The target is a bacterial protein containing an RNA polymerase sigma-70 region 4 domain: MDEKQFQLLMEELTKIRNLLILNASKVGATSPEISKTINVSDSRVRQILTATGGKKKKALPNNQEPGN

The starting binder is a nanobody (VHH): EVQLVESGGGLVQPGGSLRLSCAASGFFVSLYTVAWFRQAPGKEREGVSGIDGQISTTYYADSVKGRFTISSDNAKNTVYLQMNSLRPEDTAVYYCARWRSEDDVDPLSLDKGYWGKGTLVTVSS

Predicted starting complex, target first:
Amino acid sequence: MDEKQFQLLMEELTKIRNLLILNASKVGATSPEISKTINVSDSRVRQILTATGGKKKKALPNNQEPGN
Amino acid sequence: EVQLVESGGGLVQPGGSLRLSCAASGFFVSLYTVAWFRQAPGKEREGVSGIDGQISTTYYADSVKGRFTISSDNAKNTVYLQMNSLRPEDTAVYYCARWRSEDDVDPLSLDKGYWGKGTLVTVSS
């Protein structure tokens, strides 16, 4: 496999991972659960979900400040 | 070996434009975050703009929003910074870097931050 083919493969694998993260979120997995499963930071999982449009719509019923 | 080579700096009048290039080797810009930083004489190095290659998200410092545009050409493995409406306070050495997120869970050791040698931008009337 030459370098160009390897680059394209890795880009496609990244797209697949992002799709799987999106799907997991839509069936109810939390960002921390996804983070632990694939060994990617919770913050990175949230960035990916924001970019792919897979945000969960949540009311935050507790007193804690949203965000980080 | 990871290398980043900046180019495109020069002397320009206020209100002018320059496009900086960051040619990368040893990694694919489409799989990493690449960012521009700048350091003016006597000042700390500051972040200017970044692009997350995996999710195509761009970031800008407030001081450059609306004037600078970051982009990438993955086939050339190169990141660009288009700088418009330049001001004297934009005078600095501009560095491109492979940026490491402190939120990564990976043993942190994958990226220690790789920097180019910089390209000088002087904005002077």

The site is a mostly helical surface formed by target residues between Glu3 and Asn18 and between Val40 and Thr52, with charged, polar and hydrophobic side chains. Numbering is sequential along each chain, not by an antibody scheme. Substituted residues are always the binder's, and the partners they touch are the target's.

All structures and binding outcomes here come from computed predictions, not measurements. Each candidate is compared with the parent sequence, the best design up to that point. The first parent has no reliably modelled position on the target.

## Candidate 1

Is it worth combining Asp52→Ser in CDR2 with Asp103→Ala and Val105→Gln in CDR3, where the parent's contacts are unknown?

Probably not; binding is predicted to fall. The candidate cannot be placed reliably either, so contacts offer no explanation.

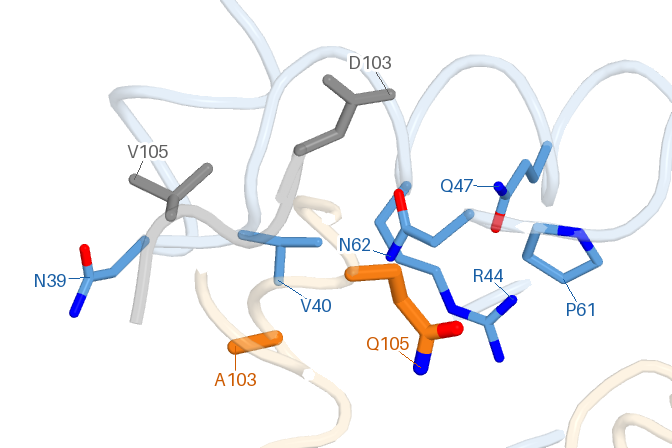
Val105→Gln and Asp103→Ala near target Val40, Arg44 and Gln47, with old side chains gray, new ones orange and target residues blue. These views use one predicted model apiece and draw its polar contacts as dashes; the text counts only contacts that most of the models share.

## Candidate 2

Should Phe28→Asn in CDR1, Ile55→Leu in CDR2 and Asp104→Ile in CDR3, none with known partners, leave binding intact or change it?

They are predicted to change it for the worse. The pose stays uncertain, and no single substitution can be blamed.

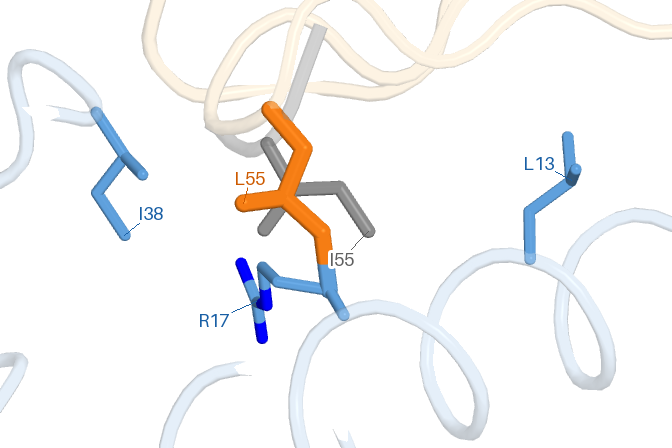
Ile55→Leu overlaid near target Leu13, Arg17 and Ile38.

## Candidate 3

Do Gln54→Tyr in CDR2 and Asp104→Leu and Val105→Gln in CDR3, again without established contacts, damage binding?

They do; predicted binding suffers. The two added hydrophobic side chains bring no dependable interface, and the cause of the loss is unclear.

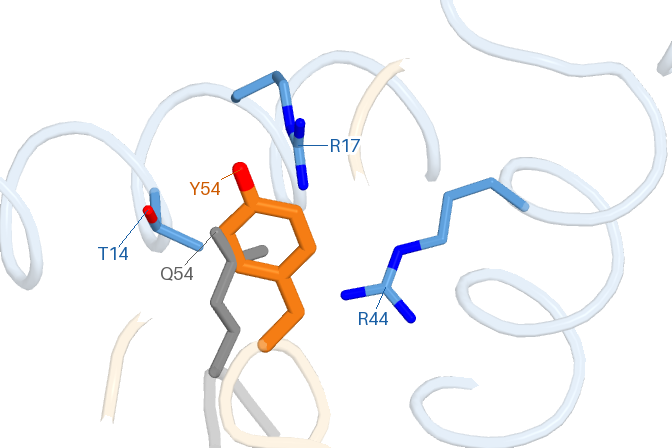
Gln54→Tyr overlaid near target Thr14, Arg17 and Arg44.

## Candidate 4

If the budget covers only improvements, does Gln54→Arg, at a position with no known partner, qualify?

It doesn't; predicted binding goes down. Added positive charge might be unwelcome near the target's Arg17 and Arg44, but the pose is too uncertain to confirm this.

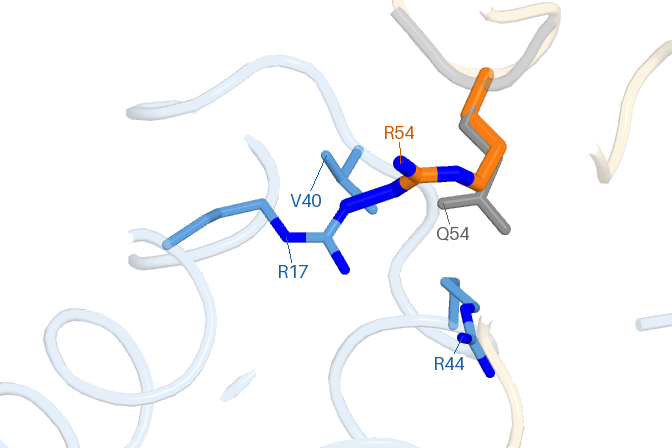
Gln54→Arg overlaid near target Arg17, Val40 and Arg44.

## Candidate 5

Would Asp52→Ser alone, with the aspartate's contacts still unknown, bind less well than the parent sequence?

Yes, it is predicted to. No reliable pose emerges, though the result suggests that the carboxylate supplies something a small neutral hydroxyl cannot.

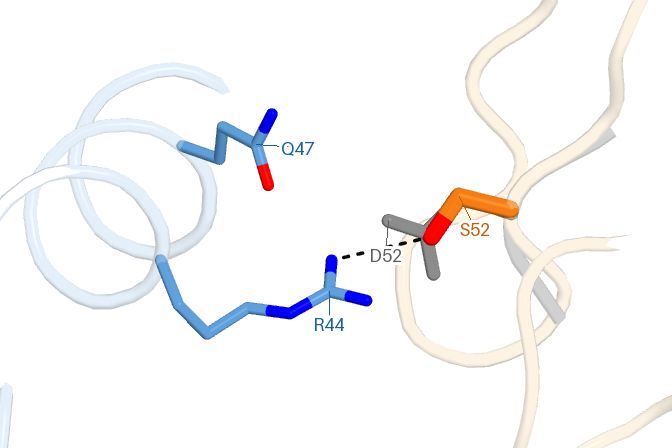
Asp52→Ser near target Arg44 and Gln47.

## Candidate 6

Is Pro107→Leu, replacing a CDR3 proline with no established contacts, worth making?

Not for binding; little change is expected. Leucine allows the backbone more freedom, yet the binder still finds no definite position. The parent stays.

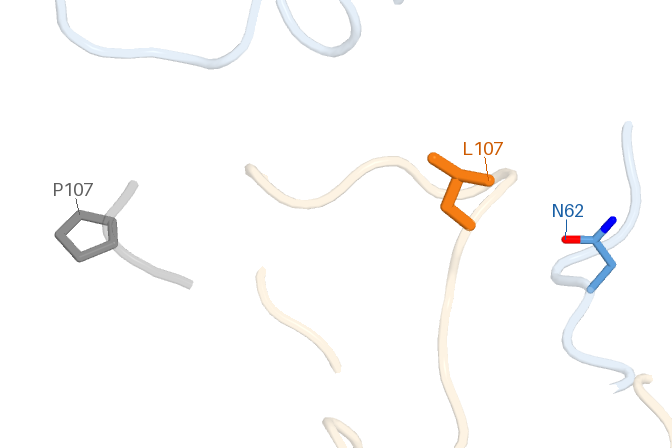
Pro107→Leu overlaid near target Asn62.

## Candidate 7

Should Phe28→Glu, Gln54→Tyr and Ile55→Gln, whose original partners are all undefined, preserve binding or alter it?

They alter it, with a predicted loss. Two hydrophobic residues become polar, but without a trustworthy pose that cannot be linked to the outcome.

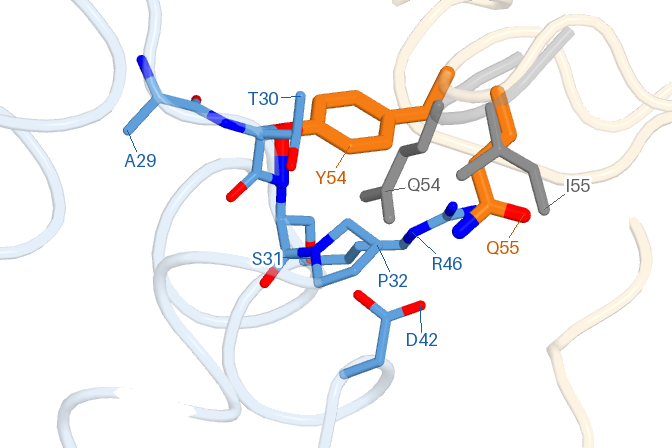
Gln54→Tyr and Ile55→Gln overlaid near target Ser31, Pro32, Asp42 and Arg46.

## Candidate 8

Does the CDR3 combination Trp99→Thr, Pro107→Val and Leu110→Gly, at positions with no known partners, harm binding?

It doesn't; predicted binding improves greatly, and this becomes the parent sequence. The binder now has a well-defined pose, yet none of the new residues touches the target consistently. Removing bulk and a rigid proline may let CDR3 fold so that other residues reach the site. The credit belongs to the set.

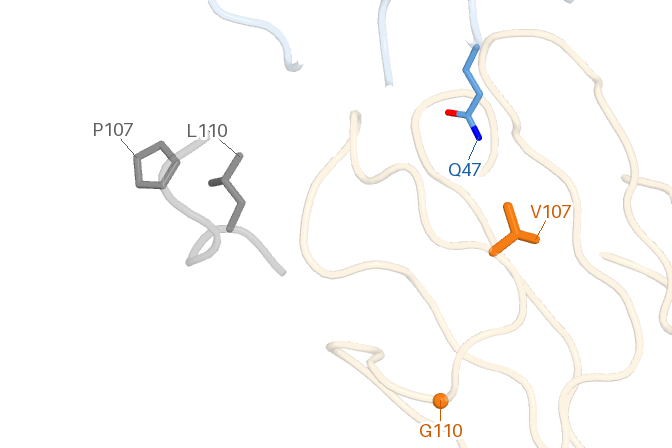
Leu110→Gly and Pro107→Val overlaid near target Gln47.

## Candidate 9

Thr57 in CDR2 only grazes the target's Ala51. Does Thr57→Val earn a place in a budget reserved for gains?

It doesn't; predicted binding is flat, and the parent stays. Valine has a similar shape and brushes Ala51 just as lightly, so the threonine hydroxyl probably contributes little.

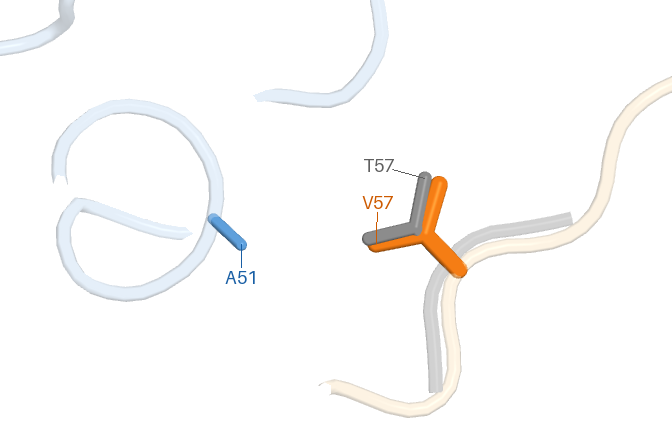
Thr57→Val beside target Ala51.

## Candidate 10

Ser30 in CDR1 rests against Glu11 and hydrogen-bonds to it. In CDR3, Glu102 skims Arg44, while Asp103 forms salt bridges with Arg17 and Arg44 and lies against Val40 and Arg44. Would Ser30→Arg, Glu102→Asp and Asp103→Gly together bind less well?

Yes, far less well in the prediction, and the defined pose is lost. Glycine cannot form the salt bridges, and arginine may be too large for serine's place despite its attraction to Glu11. Either could contribute, as could the shorter acid at 102.

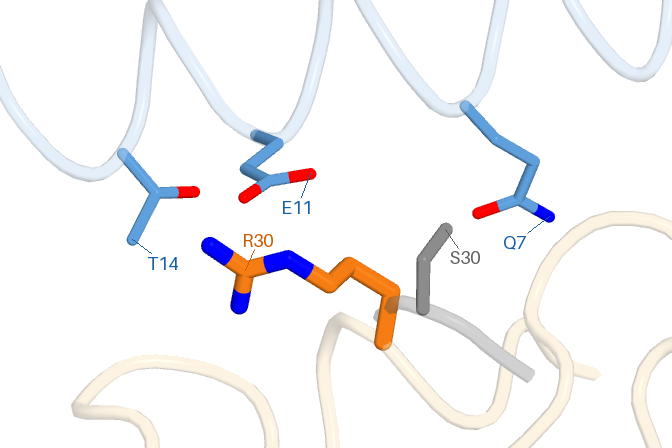
Ser30→Arg near target Gln7, Glu11 and Thr14.

## Candidate 11

Phe28 lies against Glu3, Phe6 and Gln7, and Leu31 against Met10 and Glu11. Val105 nestles among Ser43, Arg44 and Gln47, with a backbone hydrogen bond to Gln47. Are Phe28→Thr, Leu31→Tyr and Val105→Thr worth making?

Probably not; binding is predicted to fall sharply, and the pose becomes unreliable. All three hydrophobic side chains gain a hydroxyl and two change size, which plausibly disrupts packing. Their separate effects are unknown.

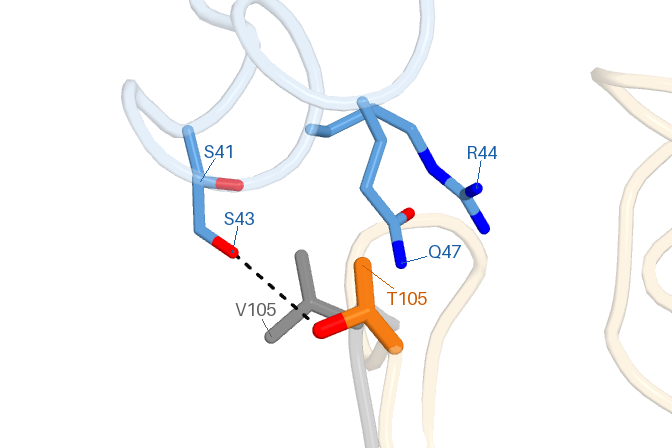
Val105→Thr near target Ser41, Ser43, Arg44 and Gln47.

## Candidate 12

Asp103 pairs with Arg17 and Arg44 and also touches Val40. Should Asp103→Tyr leave binding intact or change it?

It is predicted to make binding far worse, with no dependable pose remaining. Aromatic rings can stack against arginine, but here that apparently cannot replace a compact, negatively charged group.

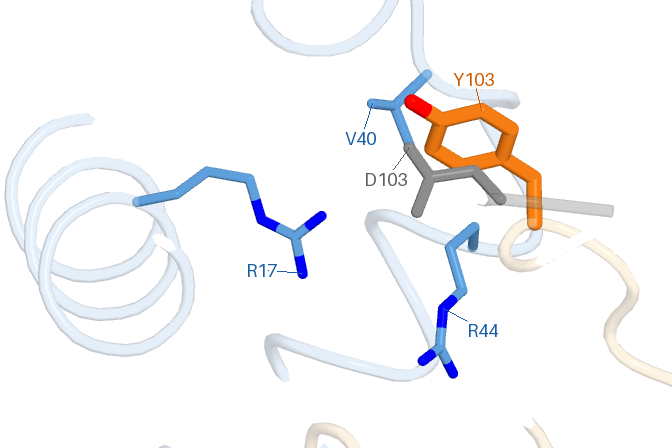
Asp103→Tyr near target Arg17, Val40 and Arg44.

## Candidate 13

Ser30 hydrogen-bonds to Glu11, Ile55 rests on Ala51, and Val105 fits against Ser43, Arg44 and Gln47. Do Ser30→Val, Ile55→Leu and Val105→Ile damage binding?

They do; predicted binding suffers badly and the binder loses its defined placement. Valine at 30 lacks the hydroxyl for Glu11, while the other substitutions reshape or enlarge packing side chains. Any of these might be responsible.

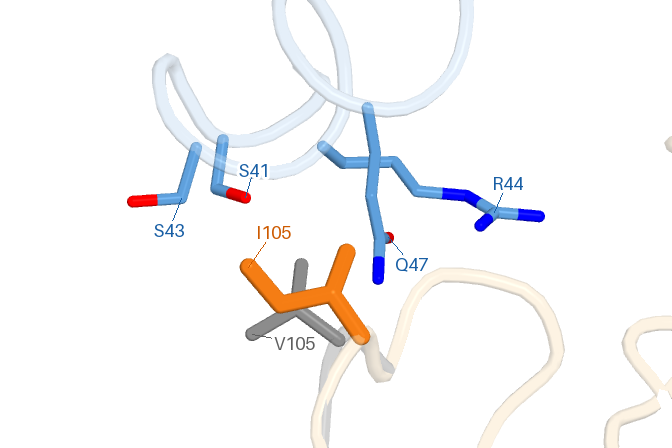
Val105→Ile overlaid near target Ser41, Ser43, Arg44 and Gln47.

## Candidate 14

Tyr59 in CDR2 hydrogen-bonds to Gln47. With funds only for better binders, does Tyr59→Ala qualify?

It doesn't; predicted binding goes down. Alanine makes no lasting contact with the target, so the loss probably reflects tyrosine's ability to carry a hydroxyl out to Gln47.

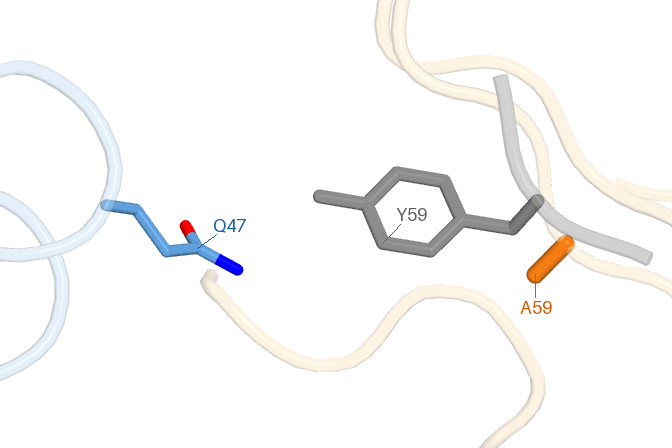
Tyr59→Ala near target Gln47.

## Candidate 15

Phe28 covers Glu3, Phe6 and Gln7. Would Phe28→Pro bind less well than the parent sequence?

No, about as well by prediction, and the parent stays. Proline sits against Gln7 and Glu11. The binder's Leu31 gains contact with Thr14 and its Gln54 a hydrogen bond to Asn18, while Ser30 loses its packing against Glu11 and framework Asn74 its backbone hydrogen bond to Gln7. These gains and losses seem to balance, so an aromatic ring appears dispensable here.

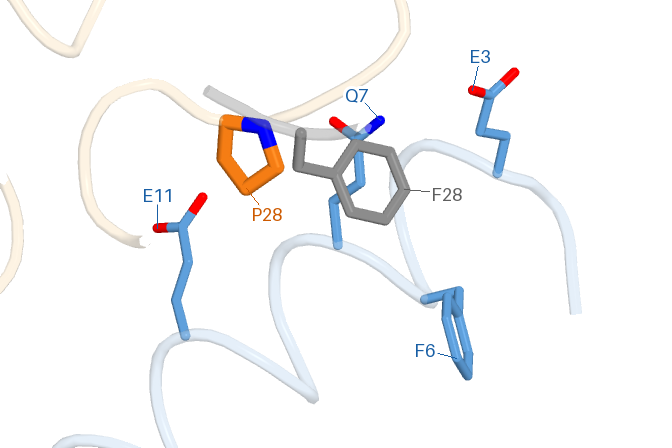
Phe28→Pro near target Glu3, Phe6, Gln7 and Glu11.

## Candidate 16

Is Asp103→Trp worthwhile, given that the aspartate lies by Val40 and bridges Arg17 and Arg44?

Probably not; a large drop in binding is predicted, and the pose is no longer reliable. Like tyrosine, tryptophan removes the charge and adds bulk, and these candidates cannot separate the two effects.

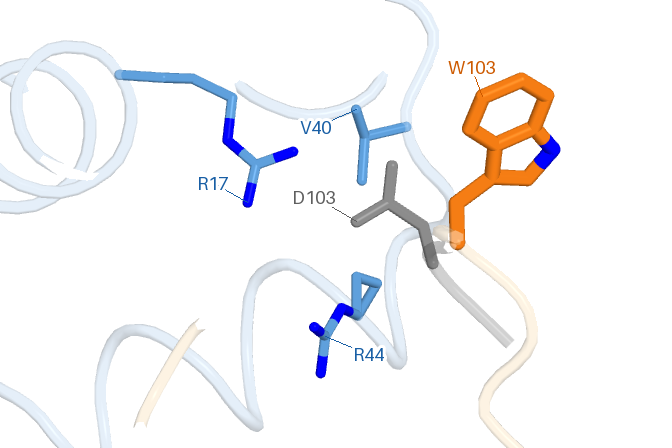
Asp103→Trp near target Arg17, Val40 and Arg44.

## Candidate 17

Leu31 touches Met10 and Glu11, Asp52 forms a salt bridge with Arg44, and Asp103 pairs with Arg17 and Arg44. Should Leu31→Arg, Asp52→Lys and Asp103→Asn preserve binding or change it?

They change it greatly for the worse in the prediction, leaving no settled pose. Removing two acids and adding two bases probably turns attraction to the target's arginines into repulsion, though no substitution is isolated.

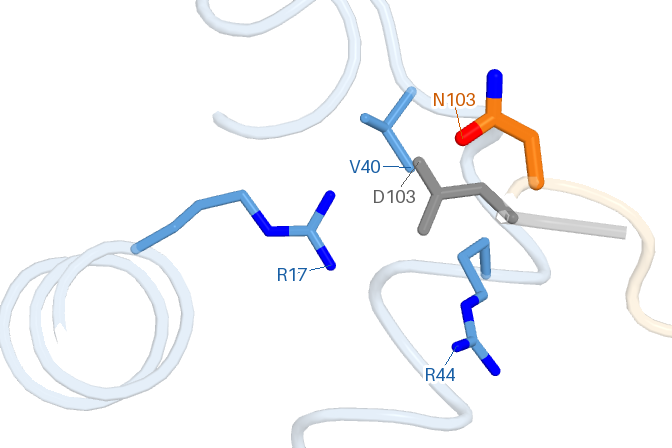
Asp103→Asn overlaid near target Arg17, Val40 and Arg44.

## Candidate 18

Thr99 in CDR3 has no consistent contact with the target. Does Thr99→His damage binding?

It doesn't; predicted binding improves, and this becomes the parent sequence. Histidine makes no regular contact either, but the interface shifts. The binder's Glu102 gains a salt bridge with Arg17 and rests against Arg44, while Asp103 gives up its Arg17 bridge and its packing against Val40 and Arg44. Leu31 also reaches Thr14. Position 99 probably acts through loop shape, with histidine supporting a better arrangement than threonine.

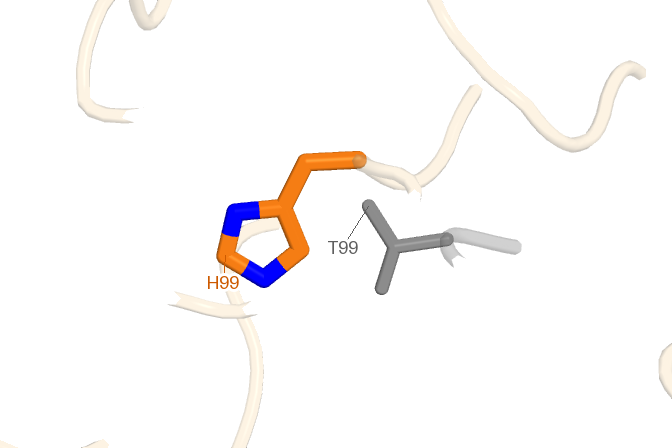
Close-up of Thr99→His.

## Candidate 19

Ile55 in CDR2 now lies against Ile48 and Ala51. If only improvements are funded, does Ile55→Val qualify?

It qualifies; predicted binding goes up, and the substitution is kept. Valine retains Ala51 but no longer touches Ile48. Losing a contact does not explain a gain, although a shorter branched side chain may let the loop settle more comfortably.

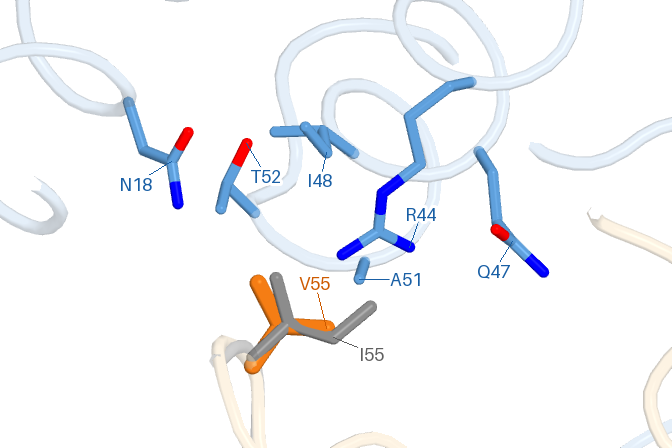
Ile55→Val near target Gln47, Ile48, Ala51 and Thr52.

## What the target wants

The best design overall carries Ile55→Val, Trp99→His, Pro107→Val and Leu110→Gly, and is predicted to bind far better than the start: EVQLVESGGGLVQPGGSLRLSCAASGFFVSLYTVAWFRQAPGKEREGVSGIDGQVSTTYYADSVKGRFTISSDNAKNTVYLQMNSLRPEDTAVYYCARHRSEDDVDVLSGDKGYWGKGTLVTVSS

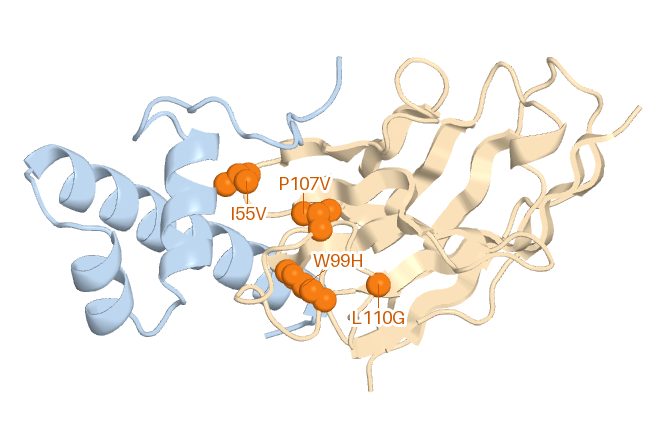
The final complex, with the target pale blue, the binder pale orange and side chains that differ from the start as orange spheres.

The predictions favor acidic side chains facing the target's arginines. The binder's Asp52 pairs with Arg44 and its Glu102 with Arg17 and Arg44, while Asp103 ends up hydrogen-bonded to the backbone of target Ser41. Neutral polar residues complete this region: binder Gln54 hydrogen-bonds to Arg17, Asn18 and Arg44, and Tyr59 to Gln47.

Hydrophobic contacts flank these groups. Binder Leu31 lies against Met10, Glu11 and Thr14, Val55 against Ala51, and Val105 against Ser43, Arg44 and Gln47. The hydroxyl of binder Ser30 engages Glu11. Positions 30, 31 and 105 change only in combinations, so their individual needs are less certain. Position 28 tolerates phenylalanine or proline, and position 57 threonine or valine.

CDR3 residues away from the interface also matter, with the predictions favoring His99 alongside Val107 and Gly110. They argue against aromatic residues at 103, removing the acid at 52, shortening Tyr59 to alanine, and placing positive charge opposite the target's Arg17 and Arg44.